User: The target is a chemotaxis protein from Vibrionaceae.
Target sequence: MKLEGLILDDTDIIQETKPARGTGESLTVGKLKLITTNPTNTIEVKISSELWNGGKAGEVLKSCVGQRMQFNVEYKEFSFGNDEGKHVALNGFHLFDLPKAKG
Starting nanobody, numbered sequentially along the chain: EVQLQASGGGLVQAGGSLRLSCAASRSFSRILSAGWYRQAPGKQRELVASITISGRTNYPDSVKGRFAISRDNAENTVYLQMNSLKPEDTAVYYCNTLDKYLEEFWGQGTQVTVSS

Modelled complex:
Amino acid sequence: MKLEGLILDDTDIIQETKPARGTGESLTVGKLKLITTNPTNTIEVKISSELWNGGKAGEVLKSCVGQRMQFNVEYKEFSFGNDEGKHVALNGFHLFDLPKAKG
Amino acid sequence: EVQLQASGGGLVQAGGSLRLSCAASRSFSRILSAGWYRQAPGKQRELVASITISGRTNYPDSVKGRFAISRDNAENTVYLQMNSLKPEDTAVYYCNTLDKYLEEFWGQGTQVTVSS
């Protein structure tokens, strides 16, 4: 779905490092805090390792700070067992693609 | 509703400077972001500078280092300091604001003409 949104600050574009389960390899992913309308809200949008592209996605998103833009997001619902045998739900918004870059 | 008045444009030679002003009719306390955009004939309107309520600024590479946006909350005014002007900076400059509902309000344009 497409949302009209505003990134208020560079600090709302966050890189996270997560360990890959069962290996010593680390994954770099992104997280975006986005102000939306209809309704007015602040949402957290997750960015896959693939789309984050080693941080290059962050530079594109920084160029969008302070502008009302369209963001293409997908709401995902899934659950799985963790290492302790408990059910974990990973529901939330995910960025589908990058917004159009500005010069 | 917010009314915006842009001013400070004019004719200037390349390498010169101008300062644009954008005065708002209401307090900036509800404004999440303010910006300057420009449009040359036959081109799409493009961002020149933005400043958020937290004070973070954003510039495209074409003006970075030459232009500086600032806001004065006491005067409800946004400024654009334009230095080292080039003929390609010739355009109508528009200011805008985004409120907490992401509603956009636009000023009337002010012409900037940079001669070689």

Model: All structures here, and all gains, losses and ties in binding, are computed rather than measured.

User: If we make S50I in the binder, do we lose predicted affinity?

Model: Yes, it falls sharply. S50, in CDR2, hydrogen bonds to the backbone of target V65 and rests against G66. Isoleucine is bulkier and has no hydroxyl to make that bond, which may be why the variant has no reliable modelled pose. The starting design remains the current lead.

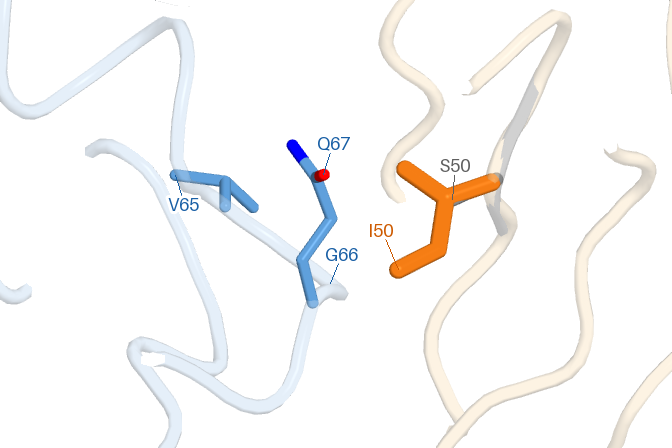
S50I overlaid on the earlier pose near target V65, G66 and Q67, with the old side chain gray, the new one orange and the target's residues blue. Each close-up shows one of several predicted models, with close polar atoms joined by dashes; the text counts only contacts that most of the models share.

User: Judge the S50T/Y101R variant: does predicted binding drop?

Model: No, it climbs. T50 adds a methyl group but keeps a hydroxyl, preserving the bond to target V65 and the contact with G66. In CDR3, Y101 has a backbone hydrogen bond to target T37, whereas R101 only grazes T37 and T40. These contacts don't explain the gain, and neither change can be credited alone. Both enter the current lead.

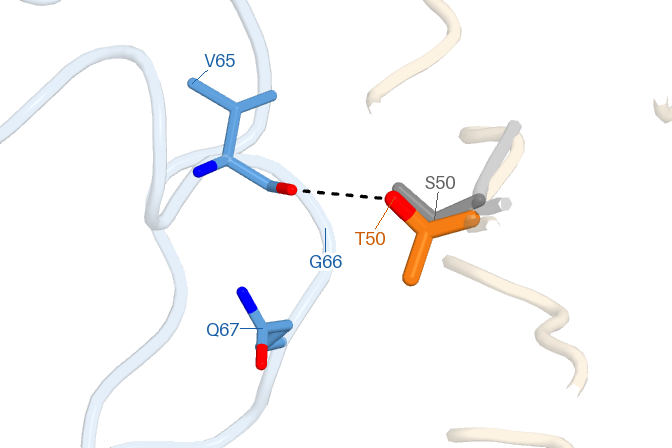
S50T beside target V65, G66 and Q67.

User: Which direction does predicted affinity move with N58F?

Model: Steeply downward. N58, in CDR2, hydrogen bonds to the backbone of target S63 and V65. A phenyl ring cannot make those bonds and probably fits poorly against this polar stretch. No convincing complex emerges, so N58 stays.

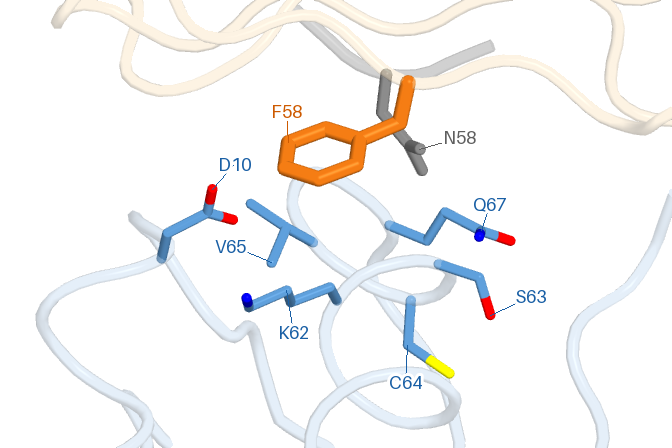
N58F with target D10, K62 through V65, and Q67.

User: Does R56Q hurt the binder's predicted binding?

Model: No, it helps. R56, in CDR2, forms a salt bridge with target D9. Q56 gives that up but lies against both D9 and D10 and hydrogen bonds to D10, while binder R101 picks up a backbone bond to target T37. The shorter, neutral amide may fit this acidic loop better despite losing the charge attraction. Q56 joins the current lead.

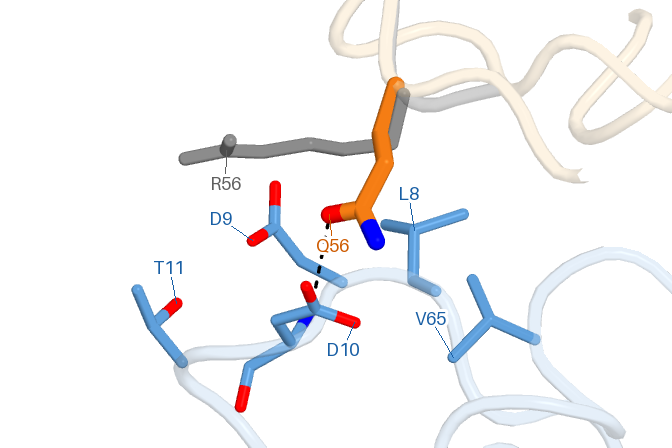
R56Q beside target L8, D9, D10, T11 and V65.

User: Give a verdict on S33A: is predicted binding tighter, looser or the same?

Model: Looser. S33, in CDR1, sits against target G66 and hydrogen bonds to its backbone. Alanine keeps the contact but lacks the hydroxyl, so the missing bond is the likely cost. The current lead keeps serine.

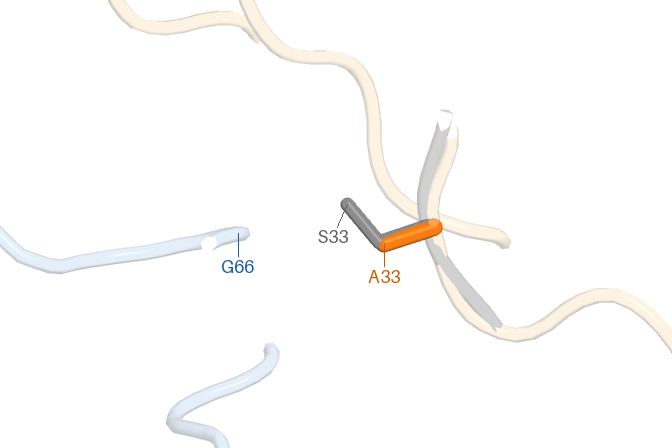
S33A next to target G66.

User: If we make L98E/K100N, do we lose predicted affinity?

Model: Yes, a great deal, and the variant finds no dependable pose. Both positions are in CDR3, where L98 nestles against target L6, Q67 and R68, while K100 only brushes T40. Putting a charge into leucine's close contact seems the likelier problem, even with a positive arginine nearby, but the two effects are not separated. Neither change is kept.

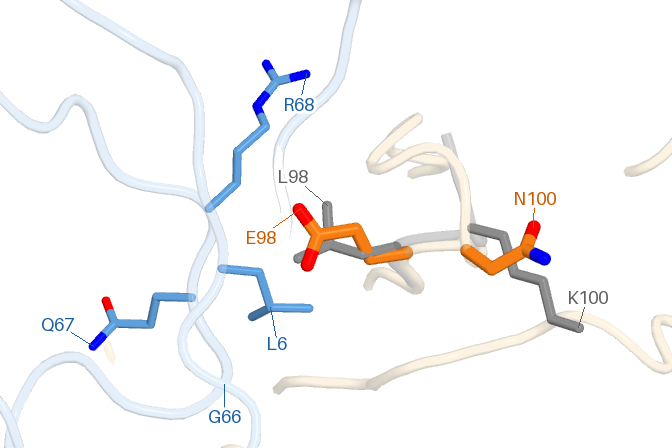
L98E/K100N overlaid on the earlier pose, with target L6, G66, Q67 and R68.

User: Judge S33D/L102Y: does modelled binding to the target drop?

Model: Yes, it drops heavily, with no credible pose. S33D puts a carboxylate where serine bonds to the backbone of target G66. L102Y puts a large ring where a CDR3 leucine fits against target G5, L6, I35 and T36 and makes a backbone bond to R68. Either could be disruptive, and this design cannot tell them apart. The current lead stands.

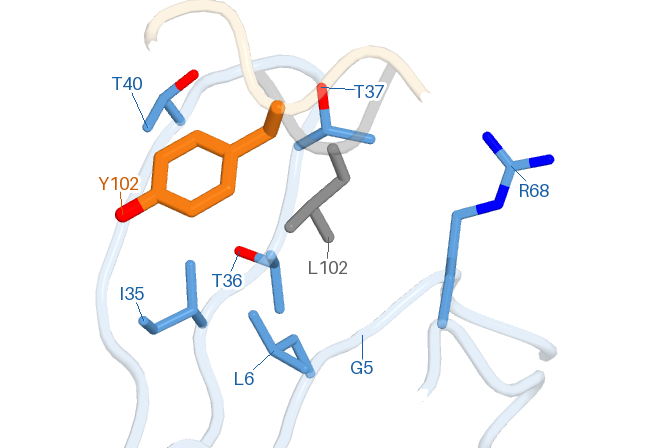
L102Y overlaid on the earlier pose, among target G5, L6, I35, T36, T37 and R68.

User: Which way does computed affinity move with L32N?

Model: Far downward. L32, in CDR1, makes hydrophobic contact with target L6 and I35. Asparagine is similar in size, but those side chains offer its amide no hydrogen bond partners, which plausibly explains why the model cannot settle on a complex. L32 is retained.

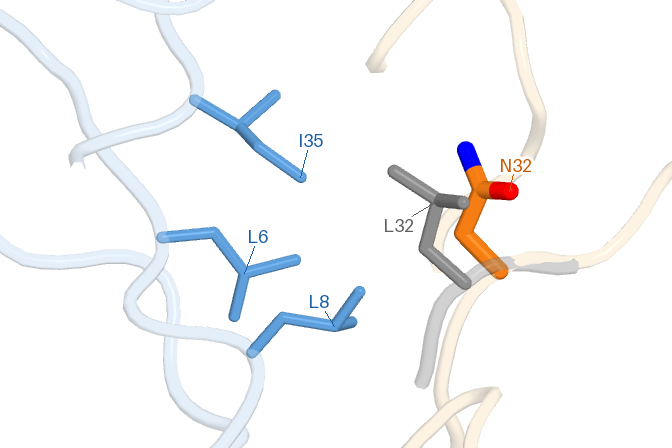
L32N overlaid on the earlier pose, facing target L6, L8 and I35.

User: Does L102Y on its own hurt predicted binding?

Model: Yes, badly. Even with S33 intact, replacing this leucine leaves no trustworthy pose. The space lined by target G5, L6, I35 and T36 appears to suit a branched aliphatic side chain better than a longer, rigid ring. A poor fit could also disturb the backbone bond to R68. L102 stays.

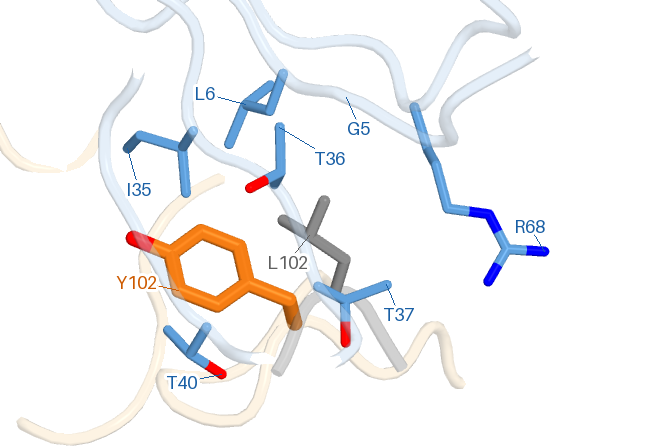
L102Y overlaid on the earlier pose, with target G5, L6, I35, T36, T37, T40 and R68.

User: What is the predicted verdict on T52S: tighter, looser or the same?

Model: Much looser. T52, in CDR2, touches target L8 and hydrogen bonds to its backbone. S52 still touches L8, but bonds to D9 instead. Binder I53 also loses its contact with L8, and binder N58 loses its bond to target S63. Threonine's methyl may orient the hydroxyl and steady the surrounding loop, so a hydroxyl alone seems insufficient. The current lead keeps T52.

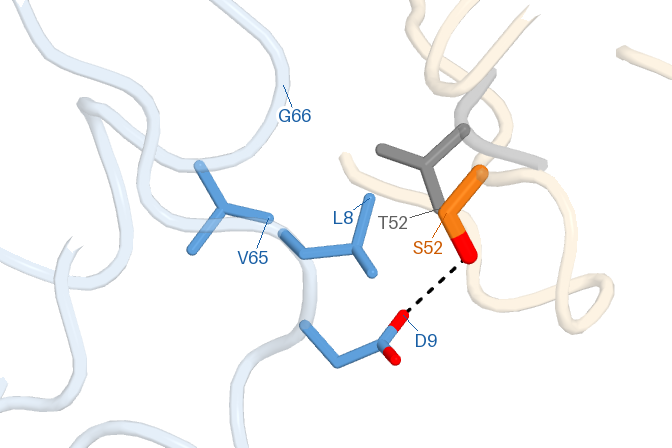
T52S with target L8, D9, V65 and G66.

User: If we make S33D alone, do we lose predicted affinity?

Model: Yes, it plunges, and the binder cannot be placed with confidence. Aspartate normally cannot donate a hydrogen bond as serine can, and it would press a charge against the backbone of target G66. That may be why it fares worse than alanine, which simply omits the bond. Each half of S33D/L102Y is therefore damaging by itself in the predictions. S33 remains.

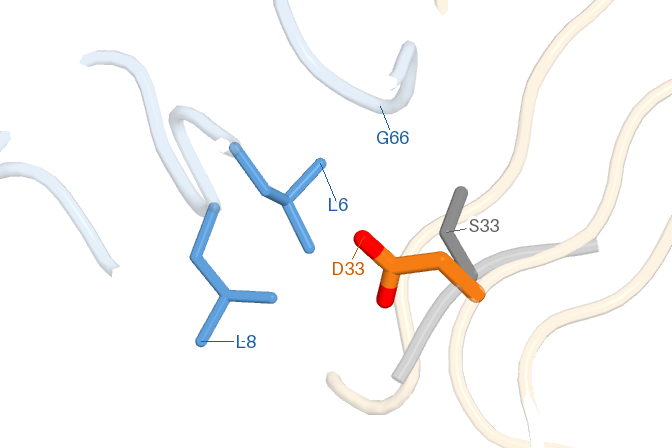
S33D overlaid on the earlier pose, near target L6, L8 and G66.

User: Judge the Q56R/L98D variant: does predicted binding drop?

Model: Yes, severely, and no clear binding mode emerges. Q56R removes the glutamine that bonds to target D10, while L98D replaces the leucine against target L6, Q67 and R68 with a short acid. Earlier designs dock with R56, so suspicion falls mainly on D98, echoing the result with E98. Neither acid is tested alone, however. The current lead is unchanged.

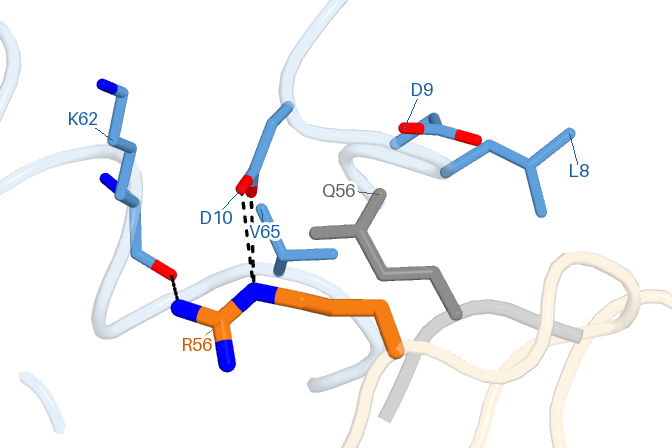
Q56R beside target L8, D9, D10, K62 and V65.

User: Which direction does predicted affinity take with S54T?

Model: Upward. Serine and threonine at this CDR2 position both hydrogen bond to target D9, so the contacts don't account for the gain. One possibility is that the branched side chain holds its hydroxyl more firmly in place. T54 is carried into the current lead.

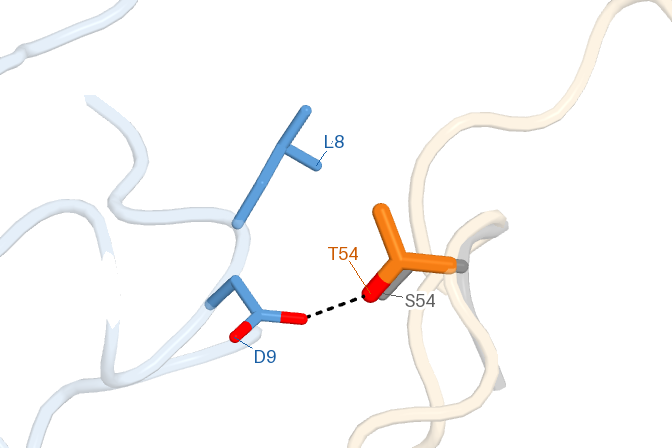
S54T next to target L8 and D9.

User: Does S33A/N58K hurt modelled binding?

Model: No, it is essentially unchanged. A33 still touches target L6 and G66 but loses the bond to G66. K58 gives up asparagine's backbone bonds to target S63 and V65, instead forming a salt bridge with D10, bonding to the backbone of K62 and lying against K62 and V65. Binder T54 also gains contact with target D9, and Q56 bonds to the backbone of D10.

Since S33A alone lowers predicted affinity in an earlier design, lysine may be compensating, though N58K is not tested separately. With no net gain, the current lead keeps S33 and N58.

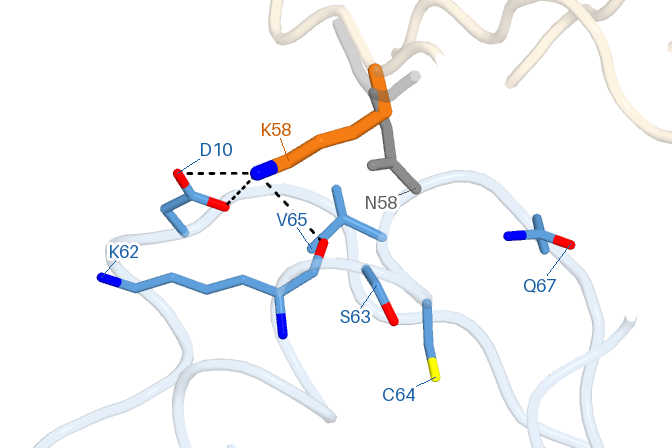
N58K with target D10, K62 through V65, and Q67.

User: Give a verdict on S33A/T52S: tighter, looser or the same in the predictions?

Model: Far looser, with no stable placement of the binder. The pair removes the hydroxyl that bonds to target G66 and trims the threonine that bonds to the backbone of L8. Each change is unfavorable alone in earlier designs, and together they probably loosen both CDR1 and CDR2. Neither is adopted.

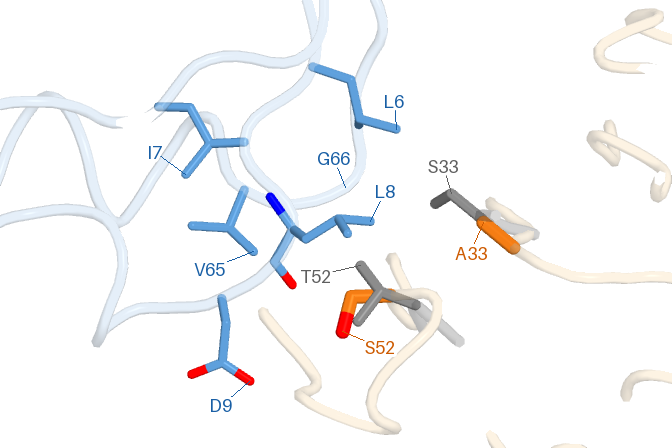
S33A/T52S overlaid on the earlier pose, with target L6 through D9, V65 and G66.

User: If we make T52M, do we lose computed affinity?

Model: Yes, by a wide margin, and the pose becomes uncertain. Methionine could in principle make hydrophobic contact with target L8, but it is longer and cannot replace the hydroxyl's bond to that backbone. Taken with the serine result, this suggests the site needs both threonine's hydroxyl and its compact, branched shape. T52 stays.

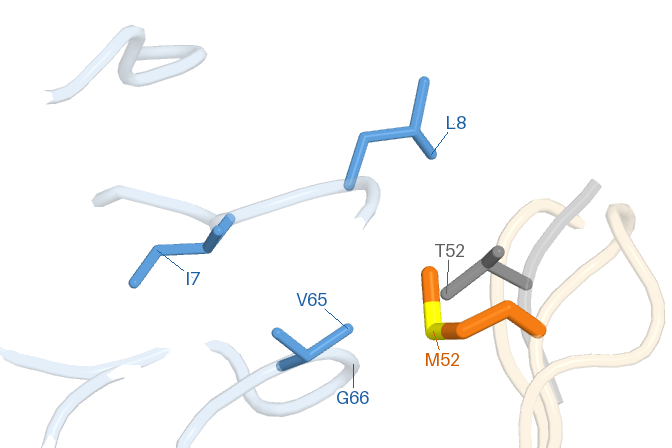
T52M beside target I7, L8, V65 and G66.

User: Judge the E104G variant: does predicted binding to the target drop?

Model: Yes, it drops steeply, leaving no convincing complex. E104, in CDR3, lies against target R68, and in the starting design the two also form a salt bridge. Glycine removes both the contact and the complementary charge, and may make the loop too flexible. The current lead retains E104.

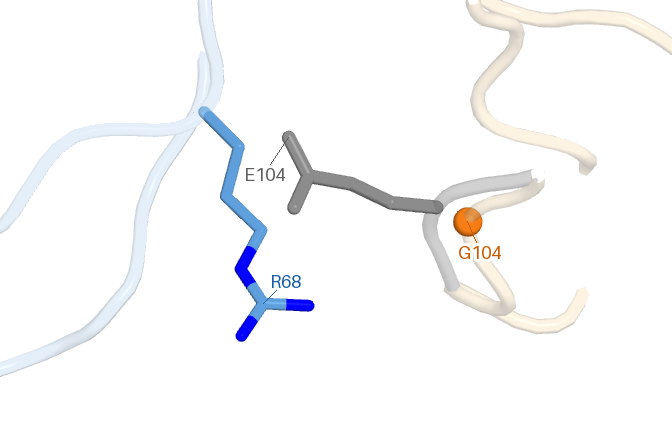
E104G overlaid on the earlier pose, next to target R68.

User: Which way does predicted affinity move with N58D?

Model: Sharply downward, without a reliable pose. Aspartate has nearly asparagine's shape but lacks the amide that can donate hydrogen bonds to the backbone of target S63 and V65. It also brings a negative charge near target D10. The position seems to need a donor, which asparagine and lysine supply and phenylalanine and aspartate do not. N58 is kept.

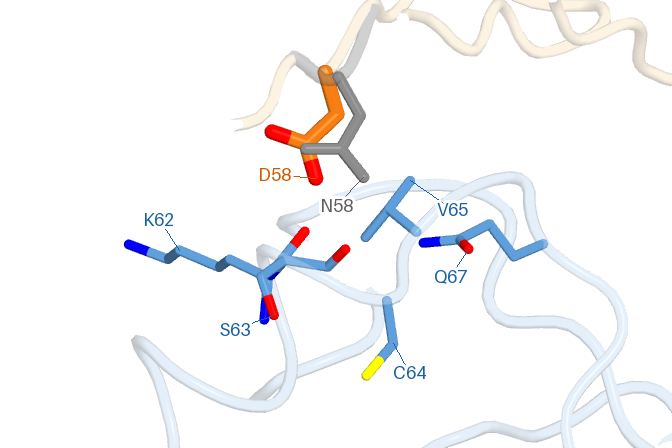
N58D overlaid on the earlier pose, with target K62 through V65 and Q67.

User: Which design is best overall, and what does this target want from a binder?

Model: The best carries S50T/S54T/R56Q/Y101R. It is predicted to bind far better than the starting nanobody, although confidence in its modelled interface is only moderate.
Final sequence: EVQLQASGGGLVQAGGSLRLSCAASRSFSRILSAGWYRQAPGKQRELVATITITGQTNYPDSVKGRFAISRDNAENTVYLQMNSLKPEDTAVYYCNTLDKRLEEFWGQGTQVTVSS

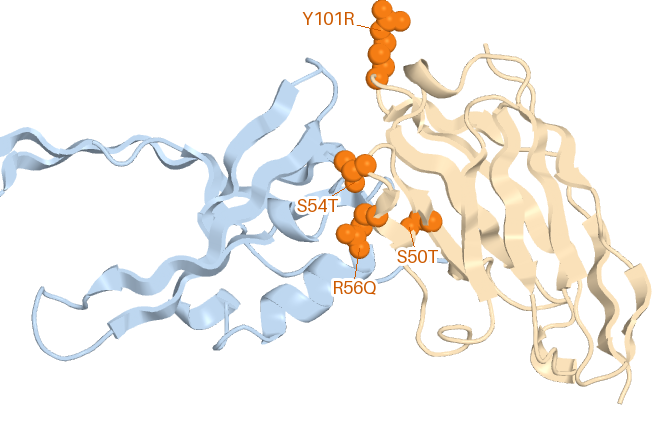
The final complex, with the target pale blue, the binder pale orange and the side chains that differ from the start shown as orange spheres.

The predictions favor leucines at binder positions 32 and 102, covering the hydrophobic patch around target L6 and I35. Leucine also appears preferred at 98, against L6 and R68, with E104 beside that arginine.

Along the target's exposed backbone, they favor compact hydrogen bond donors: S33 for G66, T50 for V65, T52 for L8, and N58 for S63 and V65. Lysine at 58 is a possible alternative, seen only alongside S33A. At the acidic D9 and D10, neutral polar T54 and Q56 are preferred. R101 reaches T37 through its backbone, and the value of its side chain is unresolved.

The predictions argue against replacing the donors at 50, 52 and 58 with large hydrophobic groups, and against acids at 33, 58 and probably 98. They also disfavor asparagine at 32, tyrosine at 102, and trimming the side chains of S33, T52 or E104.